# A nanobody against Pseudomonas thioredoxin

The starting design is a 126-residue nanobody set against a helical patch and the adjoining loops of Pseudomonas thioredoxin.

Target sequence: MIFTSRGCAACRYARQQLPRLRLPVERLVWIDAQENFGLVQRYEVFQLPALFLVQNGEFFGALHTSLTPADLRQALTEALARAPEELP

Starting nanobody: QVQLVESGGGLVQAGGSLRLSCAASGRTSSINMMGWFRQAQGKEREFVATISVSTGRTYYTNSVKGRFTISRDDATNTVYLQMNSLKPEDTAIYYCAASSLYYDRSTGERIFQQYWGQGTQVTVSS

Predicted starting complex, target first:
Amino acid sequence: MIFTSRGCAACRYARQQLPRLRLPVERLVWIDAQENFGLVQRYEVFQLPALFLVQNGEFFGALHTSLTPADLRQALTEALARAPEELP
Amino acid sequence: QVQLVESGGGLVQAGGSLRLSCAASGRTSSINMMGWFRQAQGKEREFVATISVSTGRTYYTNSVKGRFTISRDDATNTVYLQMNSLKPEDTAIYYCAASSLYYDRSTGERIFQQYWGQGTQVTVSS
Repeated sequence: MIFTSRGCAACRYARQQLPRLRLPVERLVWIDAQENFGLVQRYEVFQLPALFLVQNGEFFGALHTSLTPADLRQALTEALARAPEELP
Repeated sequence: QVQLVESGGGLVQAGGSLRLSCAASGRTSSINMMGWFRQAQGKEREFVATISVSTGRTYYTNSVKGRFTISRDDATNTVYLQMNSLKPEDTAIYYCAASSLYYDRSTGERIFQQYWGQGTQVTVSS
């Protein structure tokens, strides 16, 4: 899950680059923060873009990482090695 | 408009403690989340801790769990970061940040807006 907005430079970079990367995830789900205030509040989104990992119906929480391929892959690997979290 | 002012940075020996403060002013009623980021020299800014204004729920990056505590005083719109067991790798500029959700009546748009403080230096000597 990836929260973004218009007028966010890092969000524009994420939209252009993340679909081109081979990440250990099945799908990228894009959520416009300004159209989805309920989800922004529920997931307690702090900064954009905000990345959350869901795998096999389990929630692994927020990813706090740079958007470089190496950092993204490491953050995903580390998140999947942790216990699943409670859904917001 | 929201303004954030940090304070409490300084020089401390490894194993020591510091408490950072961030006072929010202006249109604070729309603030959804407040928290802290840090940037070490030559590195990208990284997330440290957040607190939800409405629920008080907290979240921490793994490297600070058990050492740092974020808290908020609702009466003063002030967020604190209590930093214990400090390490040289905690040396960075610490930034207060806030997210705001509001409805812009002039455009009919719902707005997510981010605000940043000026930063306060924390230096941990070995």

Numbering runs sequentially along each chain. The nanobody's CDR2 meets the target's Glu44, with Arg57 forming a salt bridge. The target's Phe46 lies among side chains from all three CDRs and the framework, while CDR3 also covers the helical residues Gln34, Phe37, Val40 and Gln41.

All structures and binding effects here are computed, not measured. Each trial mutates the nanobody and is compared with the reference, the best design so far.

## Trial 1: Tyr35 and Val111

With tyrosine in place of Gly35 and valine in place of Ile111, predicted binding is reduced. Gly35 in CDR1 only grazes the target's Phe46, and Ile111 in CDR3 its Gln34 and Phe37. The mutant finds no reliable placement, perhaps because position 35 lacks room for a ring.

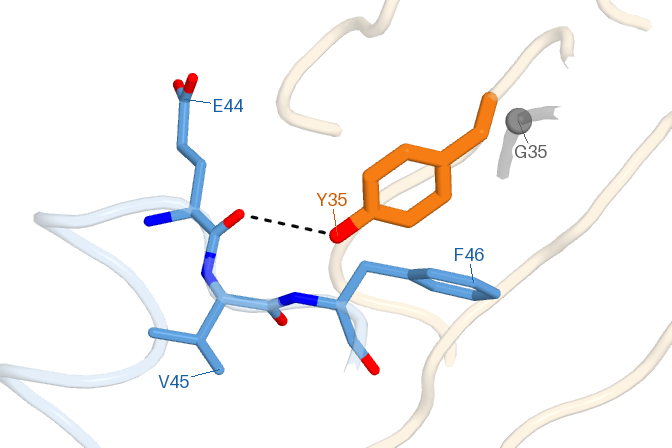
Tyrosine in place of Gly35 near the target's Glu44, Val45 and Phe46, with the old side chain gray, the new orange and the target blue. These views use one predicted model apiece and draw its polar contacts as dashes; the text counts only contacts that most of the models share.

## Trial 2: Ala59 and Gly112

Alanine in place of Tyr59, with glycine in place of Phe112, is expected to hurt. Tyr59 in CDR2 has no steady contact here, but Phe112 in CDR3 rests against the target's Val40, Val45 and Leu48. Losing that hydrophobic ring may explain why no dependable complex emerges.

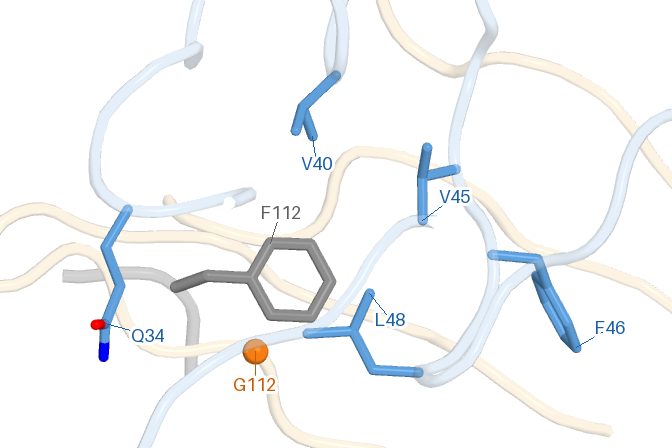
Glycine in place of Phe112, with the target's Val40, Val45 and Leu48.

## Trial 3: Thr99

With threonine in place of Ser99, predicted affinity rises sharply. The CDR3 serine packs against the target's Phe46, whereas threonine hydrogen-bonds to that residue's backbone, although the nanobody's Gln114 loses its packing against target Gln47. The added methyl plausibly holds the hydroxyl in a useful orientation. This becomes the reference.

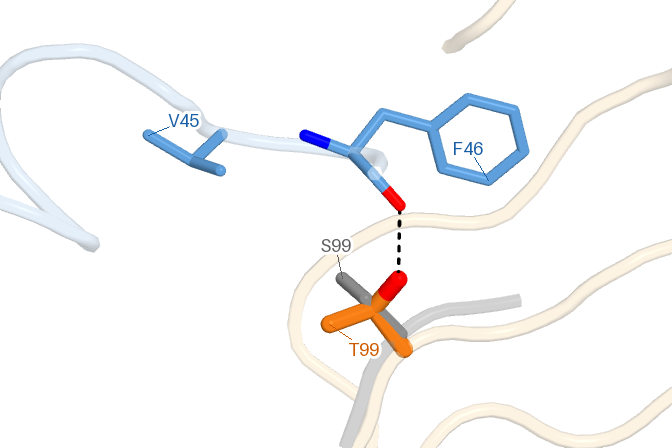
Threonine in place of Ser99 beside the target's Val45 and Phe46.

## Trial 4: Tyr32 and Ala33

Tyrosine in place of Asn32 and alanine in place of Met33 greatly reduce predicted binding. In CDR1, Asn32 only brushes the target's Gln41 and Val45, while Met33 lies against Glu44 and Phe46. The mutant cannot be placed with confidence; shortening the methionine probably removes useful packing, though tyrosine may contribute.

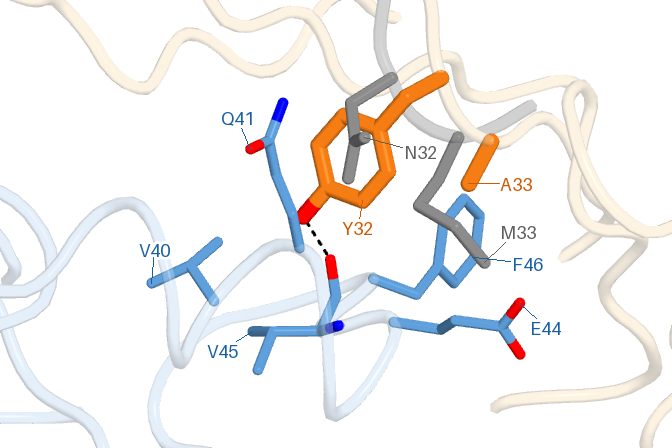
Tyrosine in place of Asn32 and alanine in place of Met33, near the target's Gln41, Glu44 and Phe46.

## Trial 5: Arg55 and Asn59

Predicted affinity falls steeply with arginine in place of Thr55 and asparagine in place of Tyr59. In the current reference, both original CDR2 residues hydrogen-bond to the target's Glu44. No convincing arrangement remains, suggesting that a complementary charge cannot simply replace well-placed hydroxyls.

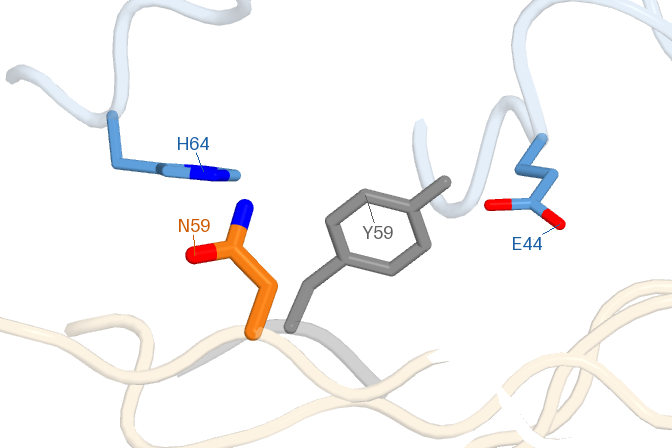
Asparagine in place of Tyr59, with the target's Glu44 and His64.

## Trial 6: Gln32 and Val59

Glutamine in place of Asn32, with valine in place of Tyr59, is expected to hurt. Position 32 stays marginal, but valine loses the tyrosine's bond and packing with the target's Glu44 and merely grazes His64. The nanobody's Phe112 also loses its backbone bond to target Gln34. Valine seems too short, and has no hydroxyl to offer.

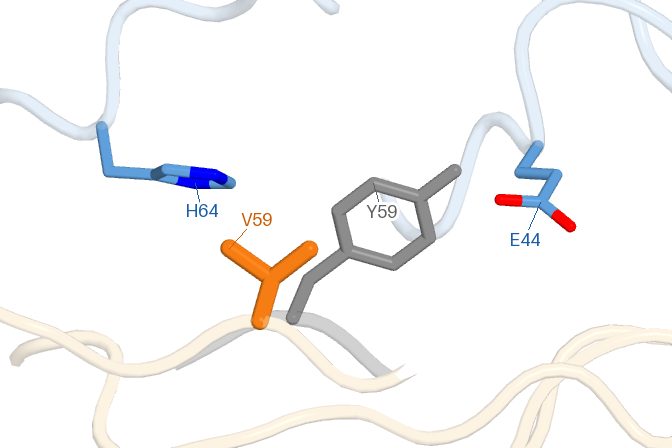
Valine in place of Tyr59, with the target's Glu44 and His64.

## Trial 7: Val111 and Tyr112

With valine in place of Ile111 and tyrosine in place of Phe112, predicted binding is reduced. Position 111 remains peripheral. Tyrosine keeps the target's Val40 and Leu48 but loses Val45 and the backbone bond to Gln34, and the nanobody's Thr99 trades its hydrogen bond for packing. The new hydroxyl may shift CDR3.

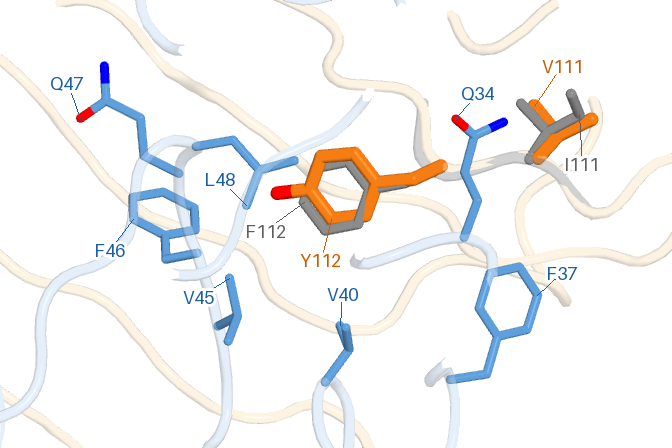
Valine in place of Ile111 and tyrosine in place of Phe112, near the target's Gln34, Phe37, Val40 and Leu48.

## Trial 8: His32 and Arg56

Predicted binding is improved by histidine in place of Asn32 together with arginine in place of Gly56. Where asparagine hardly made contact, histidine packs against the target's Val40 and Gln41 and hydrogen-bonds to the Val40 backbone. Position 56 in CDR2 has no steady contact either way, though neighbouring Thr55 gains packing against target Glu44. Either mutation could be responsible, and both are carried forward.

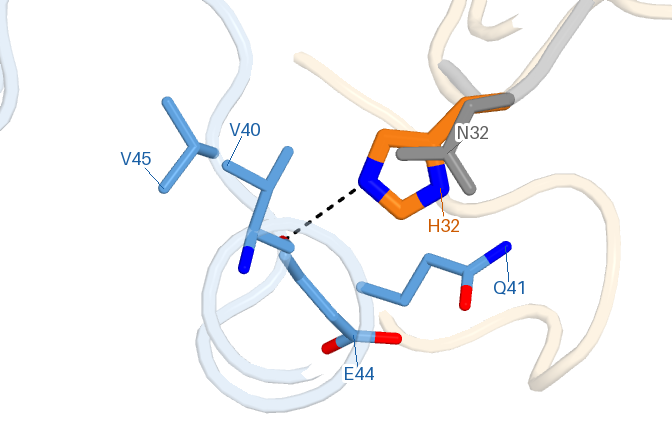
Histidine in place of Asn32 beside the target's Val40 and Gln41.

## Trial 9: Arg59 and Thr110

With arginine in place of Tyr59 and threonine in place of Arg110, predicted affinity falls sharply. Thr110 in CDR3 keeps the packing against target Phe37 and adds bonds to the helix backbone. Arg59, however, leaves the target's Glu44 for a salt bridge with Glu85, and framework Phe47 loses contact with target Phe46. The new polar contacts apparently fail to offset these losses.

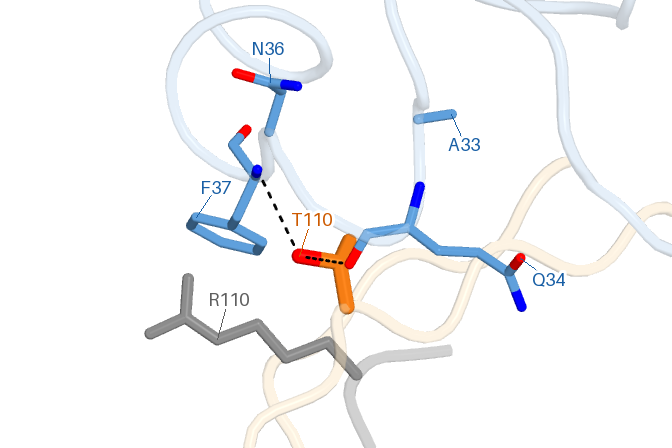
Threonine in place of Arg110 beside the target's Gln34 and Phe37.

## Trial 10: Met52

Methionine in place of Ser52 is expected to hurt badly. The CDR2 serine both touches and hydrogen-bonds to the target's Glu44, and the mutant has no trustworthy docked position. Methionine lacks the hydroxyl and is probably too long for this spot.

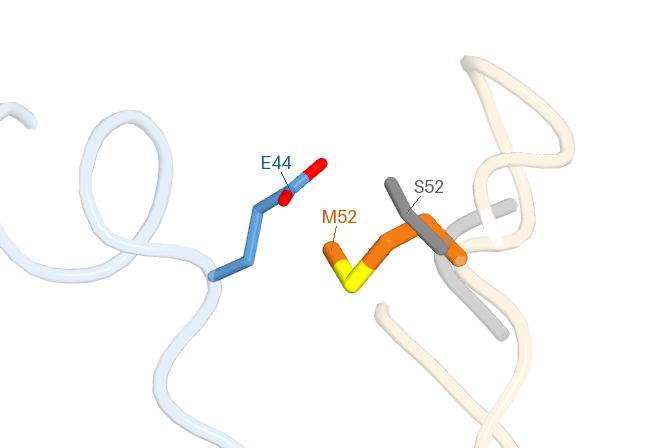
Methionine in place of Ser52 beside the target's Glu44.

## Trial 11: Ile101 and Tyr114

Isoleucine in place of Leu101 and tyrosine in place of Gln114, both in CDR3, strongly reduce predicted binding. Tyrosine keeps glutamine's bond to the target's Phe46 backbone and adds contacts with Leu48. Isoleucine holds target Phe37 but loses Val40 and Gln41, while the nanobody's Thr99 and Phe112 lose their hydrogen bonds. Earlier branching at 101 or bulk at 114 may unseat the loop.

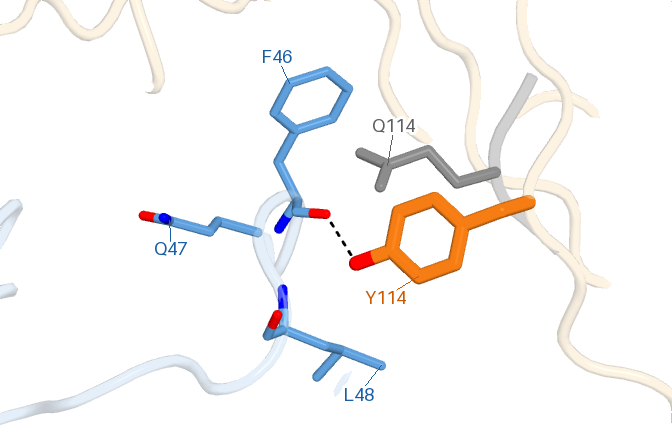
Tyrosine in place of Gln114, with the target's Phe46, Gln47 and Leu48.

## Trial 12: Ile33 and Asn114

Predicted affinity drops far with isoleucine in place of Met33 and asparagine in place of Gln114. Both keep their predecessors' contacts, isoleucine with the target's Glu44 and Phe46, and asparagine with the Phe46 backbone. The nanobody's His32, Thr55 and Tyr59 lose some packing, but the contacts do not fully explain so large a fall.

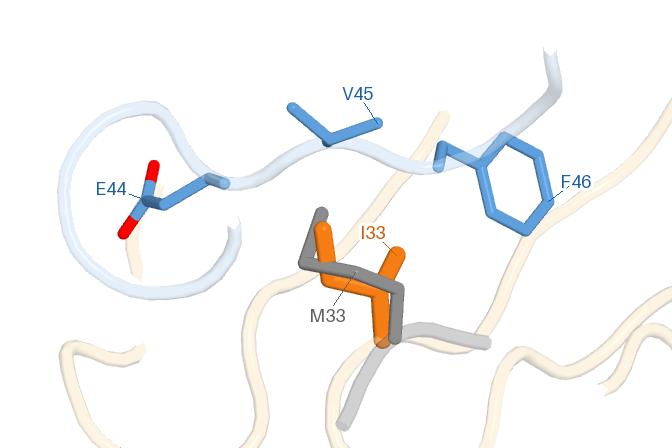
Isoleucine in place of Met33 beside the target's Glu44 and Phe46.

## Trial 13: Arg50 and Leu112

With arginine in place of Thr50 and leucine in place of Phe112, predicted binding is reduced. Arg50 in CDR2 stays against the target's Phe46 and adds a salt bridge to Glu44, but the nanobody's Ser52 and Tyr59 lose their bonds to that glutamate, perhaps displaced. The smaller leucine keeps target Val40 and Leu48 while losing Gln34 and Val45.

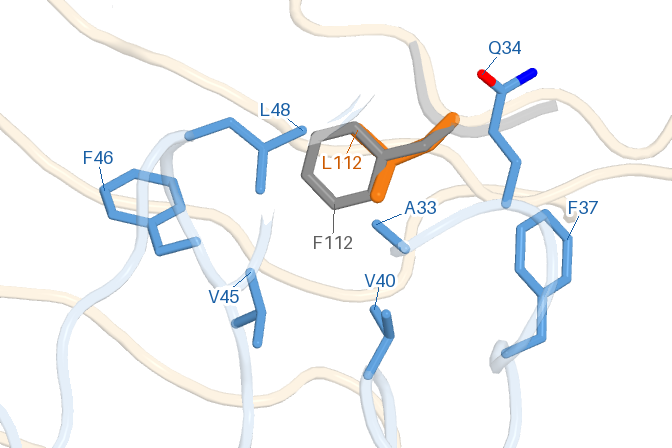
Leucine in place of Phe112, with the target's Gln34, Val40, Val45 and Leu48.

## Trial 14: Tyr112

On its own, tyrosine in place of Phe112 lowers predicted affinity. It keeps the backbone bond to the target's Gln34, reaches Ala33 and bonds to the Phe46 backbone, but again loses Val45. This largely hydrophobic patch seems to prefer an unsubstituted ring, even over an extra hydrogen bond.

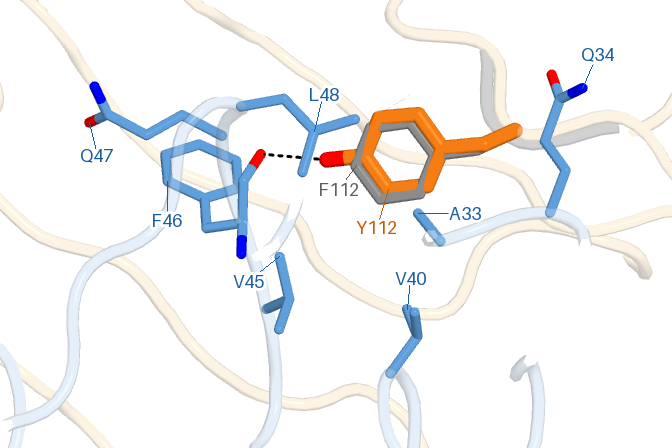
Tyrosine in place of Phe112 among the target's Ala33, Gln34, Val45 and Phe46.

## Trial 15: Lys52 and Leu99

Lysine in place of Ser52, with leucine in place of Thr99, is expected to hurt severely. Two small hydroxyl residues disappear, one bonded to the target's Glu44 and the other to its Phe46 backbone, and the prediction settles on no clear complex. Lysine's favorable charge may be of little use where a long chain cannot fit.

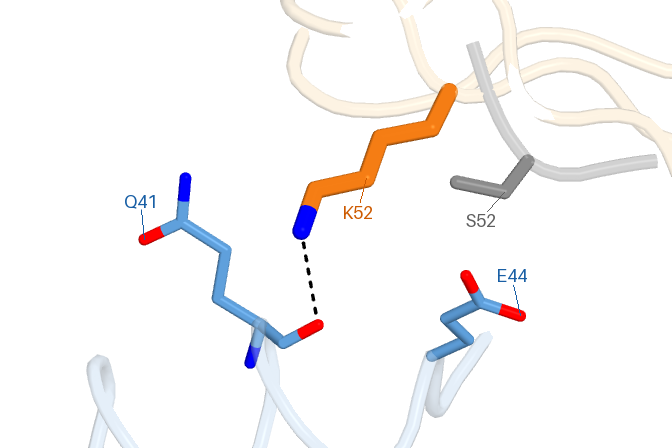
Lysine in place of Ser52, with the target's Gln41 and Glu44.

## Trial 16: Ser50 and Val111

With serine in place of Thr50 and valine in place of Ile111, predicted affinity rises. Position 50 still packs against the target's Phe46, and position 111 still skims Gln34 and Phe37. The nanobody's His32 moves its backbone partner from target Val40 to Val45. These small changes do not clearly explain the gain, and both mutations enter the reference.

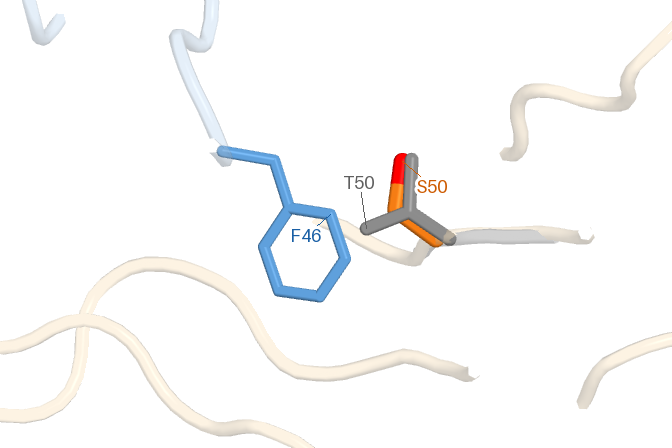
Serine in place of Thr50 beside the target's Phe46.

## Trial 17: Val32

Valine in place of His32 leaves predicted binding essentially unchanged. Histidine packs against the target's Gln41 and Glu44 and bonds to the Val45 backbone, whereas valine only brushes Gln41. Those contacts thus appear dispensable here, which cautions against crediting histidine for trial 8. The reference keeps His32.

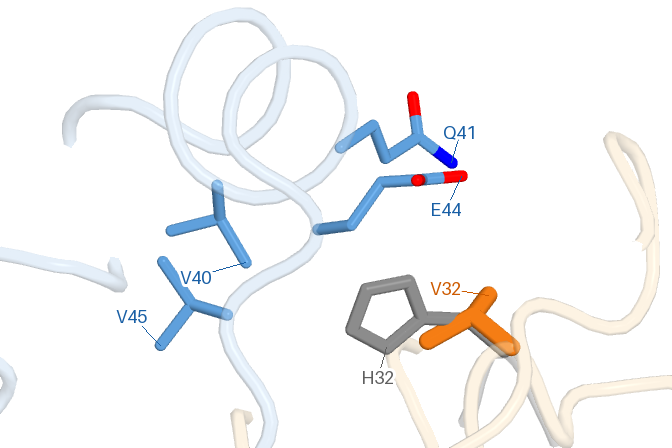
Valine in place of His32 near the target's Gln41, Glu44 and Val45.

## Trial 18: Met59 and Ile99

Methionine in place of Tyr59 and isoleucine in place of Thr99 greatly reduce predicted binding. Methionine scarcely reaches the target's Glu44, and isoleucine packs against Phe46 without threonine's backbone bond. The nanobody's Ser52 and His32 lose their hydrogen bonds too. Hydrophobic replacements seem unable to sustain this polar network.

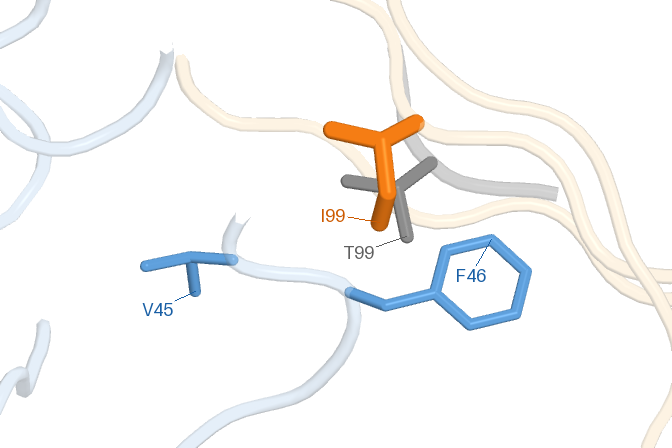
Isoleucine in place of Thr99 beside the target's Val45 and Phe46.

## The final design and what the target wants

The best design comes from trial 16 and carries His32, Ser50, Arg56, Thr99 and Val111. Its predicted binding is greatly improved over the start, with moderate confidence in the modelled interface.

Final nanobody: QVQLVESGGGLVQAGGSLRLSCAASGRTSSIHMMGWFRQAQGKEREFVASISVSTRRTYYTNSVKGRFTISRDDATNTVYLQMNSLKPEDTAIYYCAATSLYYDRSTGERVFQQYWGQGTQVTVSS

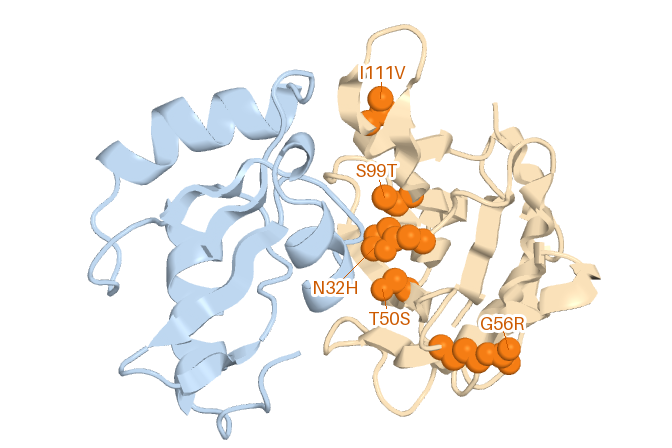
The final complex, with the target pale blue, the nanobody pale orange and side chains that differ from the start as orange spheres.

The predictions favor a binder that surrounds the target's Glu44 with hydroxyls, from Ser52, Thr55 and Tyr59, alongside the Arg57 salt bridge. They also favor enclosing the ring of target Phe46 with Met33, framework Phe37 and Phe47, and small residues at 50 and 97, while Thr99 and Gln114 bond to its backbone. Threonine at 99 is the one gain traced to a single mutation.

On the hydrophobic side, the preferred residues are Leu101 against the target's helix and Phe112 against its Val40, Val45 and Leu48. Nanobody position 32 tolerates either histidine or valine.

The predictions argue against a long side chain at 52 and against tyrosine at 112. With less certainty, since these mutations came in pairs, they also disfavor removing the hydroxyls at 59 and 99, replacing Met33, shrinking Phe112, or putting long basic residues at 50, 55 or 59. Extra hydrogen bonds and salt bridges are not expected to help when they displace the contacts already around the target's Glu44 and Phe46.